# Fitting a minibinder to a PadR regulator

A tryptophan sits on a strand of our target, beside a lysine and a tyrosine, with a helical face and an arginine-bearing loop nearby. The protein is a PadR family transcriptional regulator from the PVC group, and we began with an 88-residue minibinder against it.

The target: MSINISQEWIKGTVVPIILKLLAEREMYGYEIIQEVQQRTNQALQWKEGTLYPWLHRLEGDGLITATWSNPEQGRKRKYYKLTRKGAAALHEQVEQWSKFQQAVSVLLLGINPA

The starting binder: SFKKELNKINDEMLEEFFYEYEVQADELKAKGLSKKEFNKELDKMSEKFKKLVKILKSLKYKAKKSPDGEKAIKEFKKEFKELLKKAQ

Computed backbone of the complex, before any changes:
């Protein structure tokens, strides 16, 4: 059984995770949901109504771009790709997350950073 | 196996929902709304699809519980076609 992490905690990590996955390769929206679930062993189960508005906001901010596939077979899919601005934002987001989780871990778990 | 086939079909159904979502989001974007109005309309659209995904989850659960897997998959596909019309 996967652990049920509250949506409040999930929302705080959605942006850096989207950017991180798209730094690896282009993905369509449902593929992103599947990758998050698979890699976290179902610990993060994103609701689709949460992901897609964020994809469109990130596109509007120029952090990702999208193109429609034109396959001979199957359904057209909107693939998302990281921009240069998005890659810079990812770096900053990961650094901020690292500092945040270390600070919170001190208070919640009694862990002192090295 | 039945569970693997059901999960594959459910994934294909979700991809169809998100295709419709993306098409409608692009149509909304083409209207030239302000950023504030676009986000408001996008949120409304997202709530609609969230409700449809909830219904799909209950339909999948019903199919999973069926004693006849082949019949259950046929019914699930039929029910999905009706549900998809509501997204369109």
């Amino acid at each position: 059984m996967s652990i049920n992490i509250s949506q409040e905690w999930i929302k705080g990590t959605v942006v850096p995770i989207i950017l991180k996955l798209l730094a690896e390769r282009e993905m369509y929206g449902y593929e992103i949901i599947q990758e998050v679930q698979q890699r976290t062993n179902q610990a993060l189960q994103w609701k689709e109504g949460t992901l897609y508005p964020w994809l469109h906001r990130l596109e509007g901010d120029g952090l990702i771009t999208a193109t429609w596939s034109n396959p001979e077979q199957g359904r057209k899919r909107k693939y998302y790709k990281l921009t240069r601005k998005g890659a810079a934002a990812l770096h900053e987001q990961v650094e901020q997350w690292s500092k945040f989780q270390q600070a919170v871990s001190v208070l919640l778990l009694g862990i002192n950073p090295a | 196996s039945f569970k693997k086939e059901l999960n594959k079909i459910n994934d294909e159904m979700l991809e169809e929902f998100f295709y419709e979502y993306e098409v409608q989001a692009d149509e909304l974007k083409a209207k030239g709304l302000s950023k504030k109005e676009f986000n408001k309309e996008l949120d409304k659209m997202s709530e609609k699809f969230k409700k449809l995904v909830k219904i799909l989850k209950s339909l999948k659960y019903k199919a999973k519980k069926s004693p006849d897997g082949e019949k259950a998959i046929k019914e699930f596909k039929k029910e999905f076609k009706e549900l998809l019309k509501k997204a369109q």

Every structure and binding verdict here was computed, and none was measured. We compared each mutant with the working design, the best so far. Edited residues are always the binder's, and the partners they touch are the target's.

## 1. Positions 26, 42 and 43

We start with D26→A, L42→I and D43→E. On the first helix, D26 had hydrogen-bonded to W68 and paired with K78. On the second, L42 had rested against P53 and H56, and D43 had paired with R57. Predicted binding was judged far worse, with no reliable placement on the target. Alanine cannot make aspartate's polar bonds, though any of the edits could have been responsible.

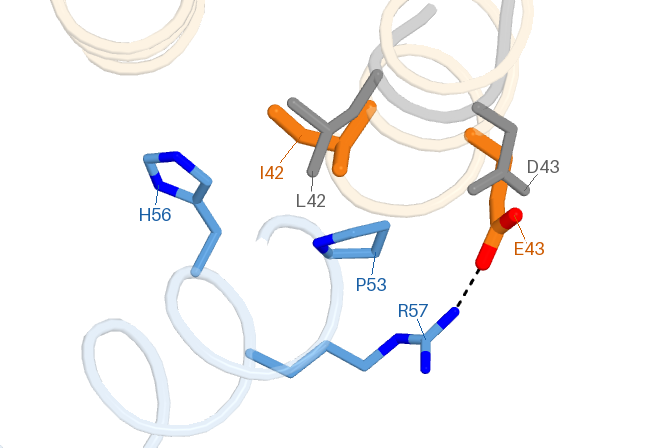
L42→I and D43→E near target P53, H56 and R57, with old side chains gray, new ones orange and target residues blue. Here and below, any dashes link polar atoms that lie close in one sampled model; the discussion ignores those that don't recur across predictions.

## 2. Positions 18 and 21

Next came F18→I and Y21→W. F18 had touched Y30, E48 and Y52, and Y21 had leaned on Y52. The mutant was predicted to roughly match the working design, which stayed. I18 kept only Y52, while W21 also reached P53 and H56, so losses and gains may have cancelled.

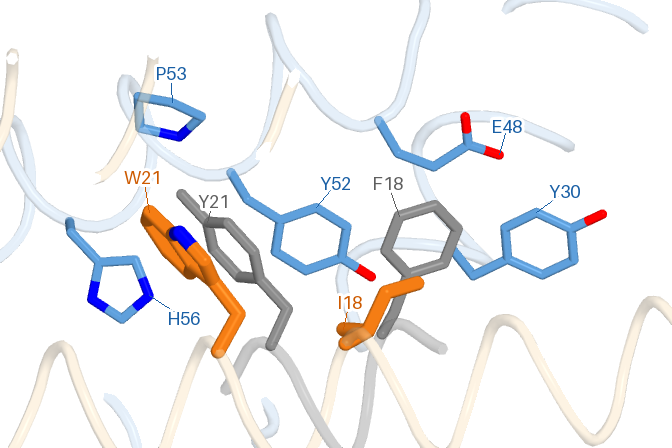
F18→I and Y21→W with target Y30, E48, Y52, P53 and H56.

## 3. Positions 21, 22 and 42

Here we had Y21→R, E22→T and L42→G. Y21 and L42 had lain against the target's helical face. E22 had touched Y52 and W68, hydrogen-bonded to H56 and Y80, and paired with K78. This mutant was expected to bind far less avidly, and it found no dependable position. Losing an aromatic ring, a carboxylate and a leucine together plausibly removed too much.

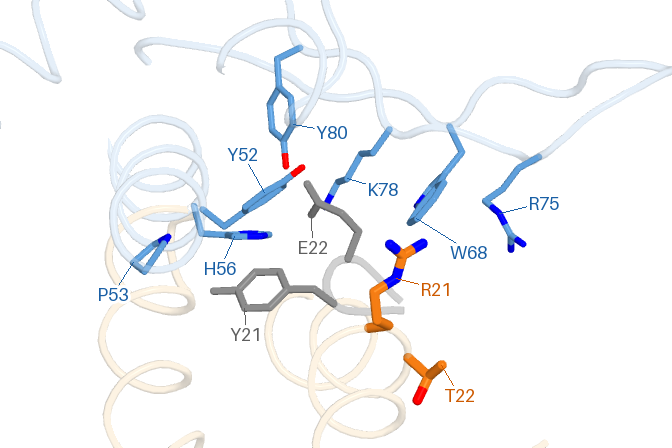
E22→T and Y21→R, overlaid on the earlier pose, near target Y52, H56, W68 and K78.

## 4. Positions 11, 18 and 22

Now consider D11→A, F18→L and E22→R. D11 had hydrogen-bonded to Y30 and Q34, F18 had bridged Y30 and Y52, and E22 had paired with K78. The modelled complex was much less stable, its arrangement uncertain. An arginine facing K78 might be repelled, but that edit was not tested alone.

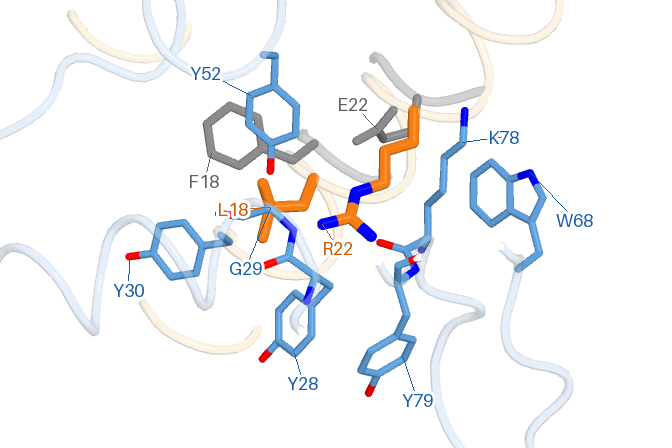
E22→R and F18→L, overlaid on the earlier pose, near target Y30, Y52, W68 and K78.

## 5. Positions 21, 22 and 25

Y21→I, E22→W and A25→N replaced residues that had touched Y52, the pocket around W68, and H56, respectively. Versus the working design, this was predicted to be a much weaker binder. No trustworthy complex emerged, perhaps because a bulky, uncharged tryptophan suited that partly polar pocket poorly.

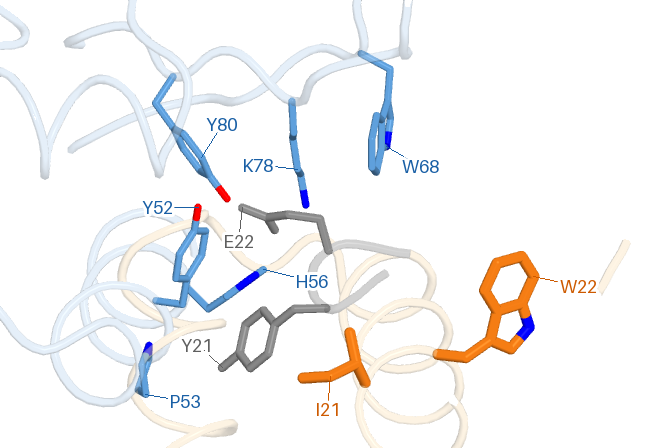
E22→W and Y21→I, overlaid on the earlier pose, near target Y52, H56, W68 and Y80.

## 6. Positions 15, 18 and 21

Then came E15→Y, F18→Y and Y21→F. E15 had touched Y28 and Y30 and paired with R77, while the two rings had shared Y52. Computed binding was judged about equivalent, so the working design stayed. Y15 lay against R75 and R77 and hydrogen-bonded to the K76 backbone, Y18 bonded to the G49 backbone, and F21 covered Y52, P53 and H56. These contacts may have offset the lost salt bridge.

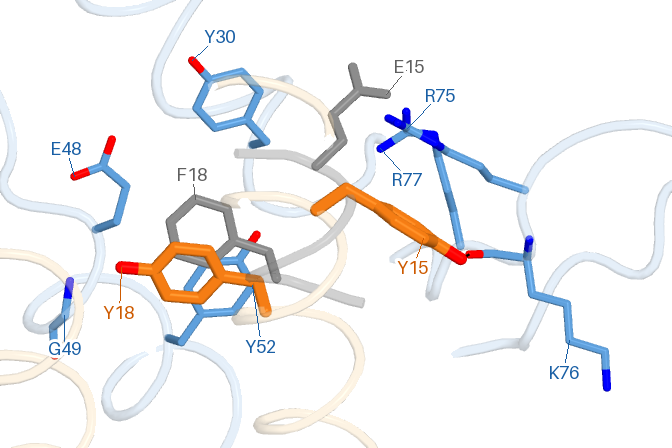
F18→Y and E15→Y with target E48, G49, Y52, R75, K76 and R77.

## 7. Positions 22 and 35

E22→L and K35→Q neutralized the partners of K78 and D61, respectively. The working design was predicted to remain by far the better binder, and the mutant could not be placed with confidence. Either missing charge might have mattered.

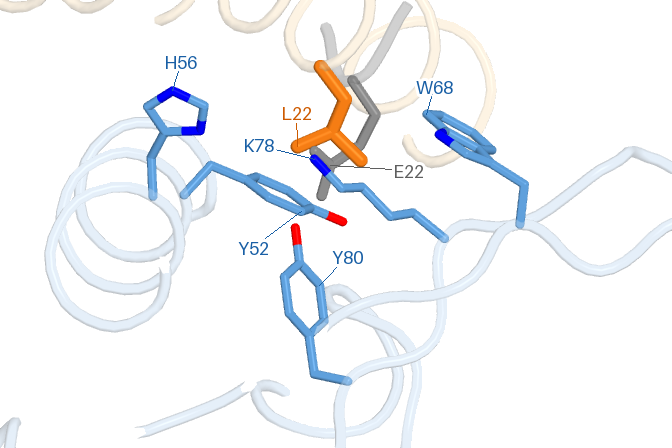
E22→L with target Y52, H56, W68, K78 and Y80.

## 8. Position 12

E12→D shortened a first-helix residue that had made no consistent target contact. This mutant was expected to bind more avidly, and it became the working design. D12 made a backbone hydrogen bond with R75, and binder E15 now touched that arginine too, although binder F18 left Y30. The shorter acid probably helped the target's loop settle against the helix.

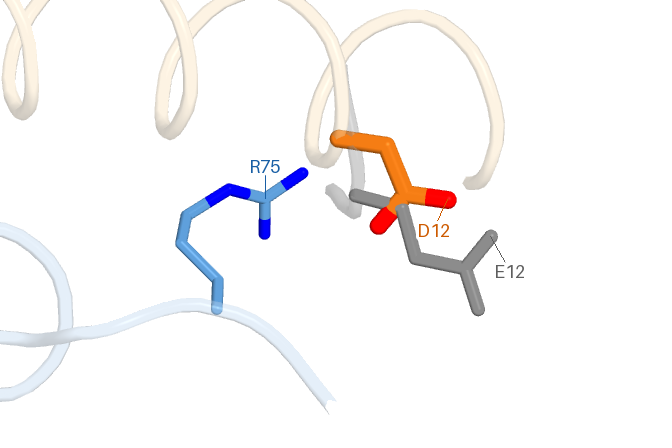
E12→D with target R75.

## 9. Positions 18, 29 and 66

Next were F18→M, K29→R and S66→A. F18 had touched E48 and Y52, K29 had paired with E59, and S66, in a loop, had no steady partner. The modelled complex was more stable, so all three were kept. M18 retained both neighbours, R29 traded the salt bridge for a hydrogen bond to the H56 backbone, and A66 remained uninvolved. Binder D26 now sat near the like-charged E59, so the contacts did not clearly explain the gain.

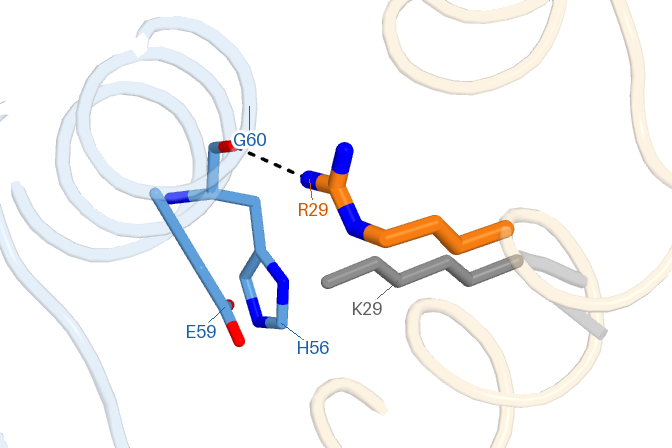
K29→R with target H56, E59 and G60.

## 10. Positions 14, 16 and 46

We turn to L14→I, E16→D and S46→T. L14 had touched E48, E16 had only grazed R75, and S46 had met P53. The mutant was predicted to be the stronger binder and was carried forward. I14 added Y30, D16 formed a salt bridge with R75, and T46 added G49. Branched side chains may have filled small gaps while the acid secured the loop, though we cannot divide the credit.

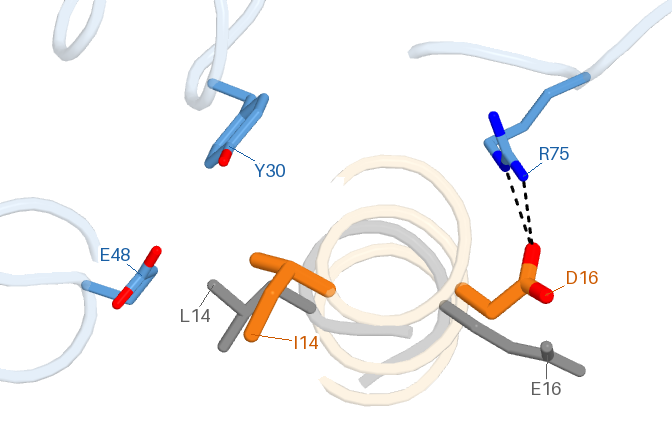
L14→I and E16→D with target Y30, E48 and R75.

## 11. Positions 28 and 50

Now take L28→I and K50→N. L28 had no regular target contact, and K50 had rested on G49. Predicted binding was judged better, and both edits stayed. I28 still lacked a partner, N50 only brushed G49, and binder Y21 regained a contact with P53. Those small shifts left the gain largely unexplained.

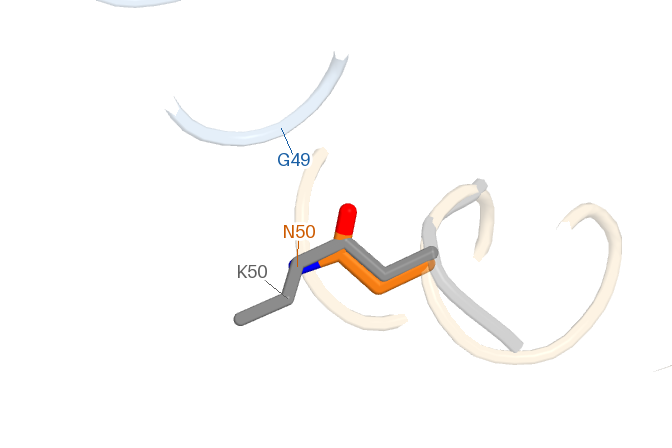
K50→N with target G49.

## 12. Positions 18, 19 and 26

Then came M18→I, Y19→I and D26→K. M18 had touched E48 and Y52, Y19 had lain against W68 and K76, and D26 had bonded to W68 and K78. The working design was predicted to outperform this mutant by far, and no credible complex appeared. Isoleucine at 18 had been tolerated earlier, so suspicion fell more on the lost ring and the positive charge facing K78.

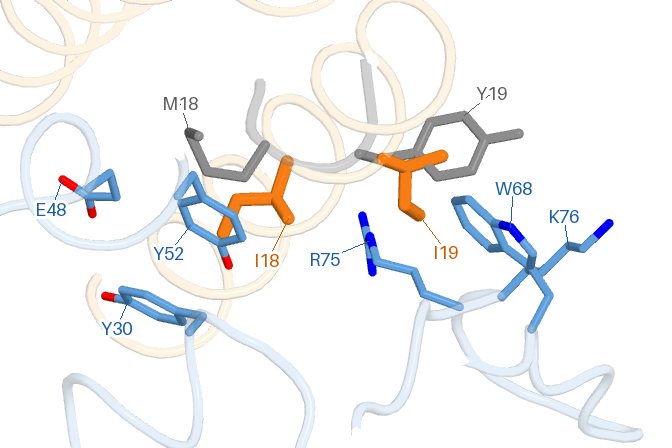
M18→I and Y19→I with target E48, Y52, W68 and K76.

## 13. Position 21

Y21→W, on its own, replaced the tyrosine covering Y52, P53 and H56. The mutant was expected to bind much less avidly. W21 kept those partners and added E48, but binder E22 and F38 both lost H56. The larger ring may have disturbed its neighbours. It had been tolerated beside I18 in an earlier design, so its cost apparently depended on its surroundings.

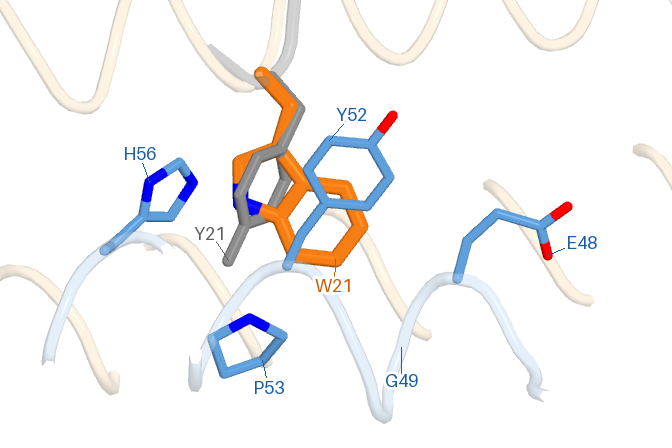
Y21→W with target E48, Y52, P53 and H56.

## 14. Positions 26 and 35

D26→F and K35→Y put rings in place of the aspartate bonded to W68 and K78 and the lysine paired with D61. The modelled complex was far less stable. F26 touched only W68, Y35 had no lasting partner, and binder Y21 and E22 slipped off H56. Ring contact apparently could not replace the lost polar bonds.

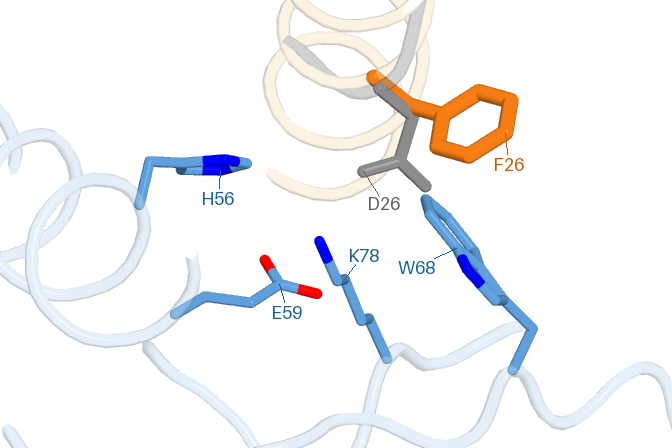
D26→F with target H56, E59, W68 and K78.

## 15. Positions 15, 25 and 46

Next we had E15→Q, A25→Y and T46→S. E15 had paired with R75 and R77, A25 had touched H56, and T46 had covered G49 and P53. This was predicted to be a much weaker binder. Q15 traded its salt bridges for a hydrogen bond to R77, Y25 gained no new partner, and S46 lost steady contact. Lost charge, lost packing or crowding could each have contributed.

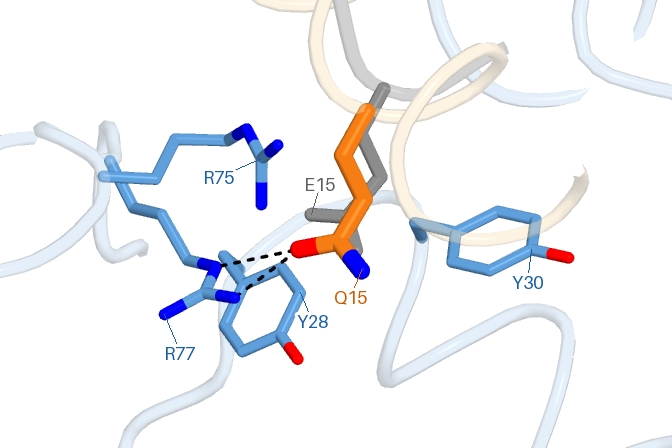
E15→Q with target Y28, Y30, R75 and R77.

## 16. Positions 22, 35 and 42

Consider E22→Q, K35→N and L42→Y. E22 had touched Y52, H56, W68, K78 and Y80, K35 had paired with D61, and L42 had covered P53 and H56. Computed binding was judged far worse. Q22 lost H56, N35 lost D61, and although Y42 kept its partners, binder N39 and D43 left R57. The second helix may have been pried away.

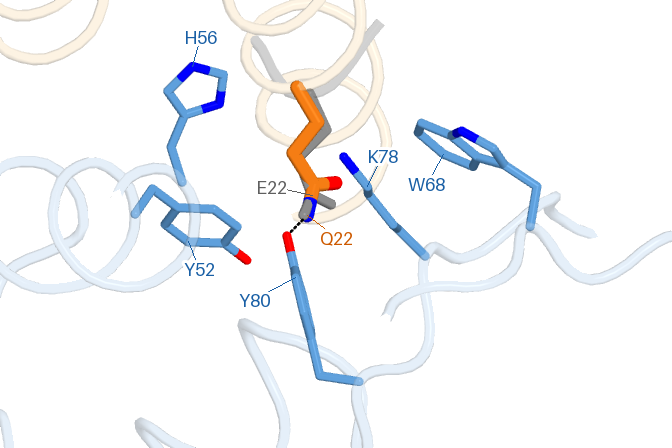
E22→Q with target Y52, H56, W68, K78 and Y80.

## 17. Positions 7, 17 and 22

Here the edits were N7→K, F17→I and E22→D. N7 and F17 had no consistent partners, while E22 had occupied the pocket and hydrogen-bonded to Y80. The mutant was predicted to outperform the working design, and it took over. K7 and I17 made no steady contacts. D22 gave up Y80 but hydrogen-bonded to H56 and still touched Y52, W68 and K78. A shorter acid may have fitted better, though the other edits could have helped indirectly.

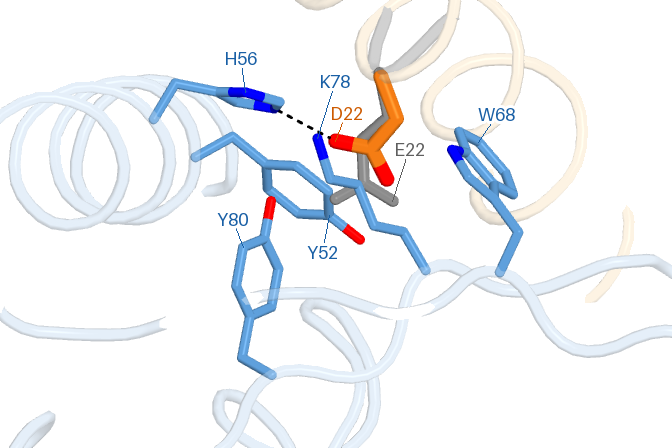
E22→D with target Y52, H56, W68, K78 and Y80.

## What this target wants

That last mutant was the best overall, predicted to bind far better than the start, with a confidently modelled interface.

The final binder: SFKKELKKINDDMIEDIMYEYDVQADEIRAKGLSKKEFNKELDKMTEKFNKLVKILKSLKYKAKKAPDGEKAIKEFKKEFKELLKKAQ

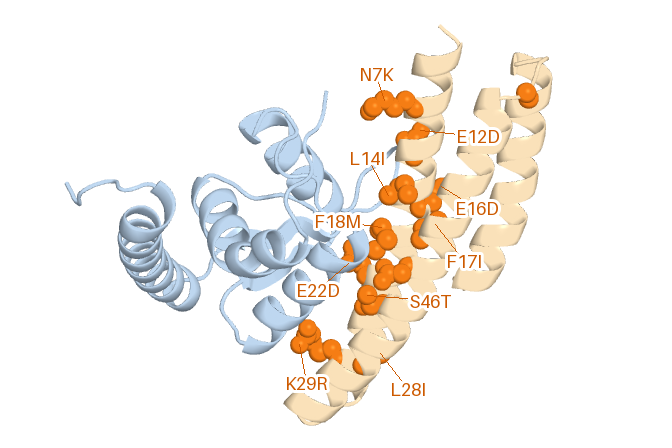
The final complex, with the target pale blue, the binder pale orange and side chains that differ from the start as orange spheres.

The predictions favored acids along the binder's first helix: D12, E15 and D16 toward the target loop carrying R75 and R77, and D22 and D26 toward target W68 and K78. Between these, they favored moderately sized hydrophobic side chains, with binder I14 on target Y30, M18 on Y52, Y19 on W68, and Y21 across Y52, P53 and H56. On the second helix, they favored binder L42 and T46 against target P53, with K35 pairing with target D61 and D43 with R57.

Every mutant that removed the acid at binder position 22 or 26, removed K35, or replaced A25 or L42 was predicted to bind far worse, although each carried other edits too. Those changes look best avoided, as does tryptophan at 21 in the later design, where a larger ring touched more of the target yet lowered predicted binding.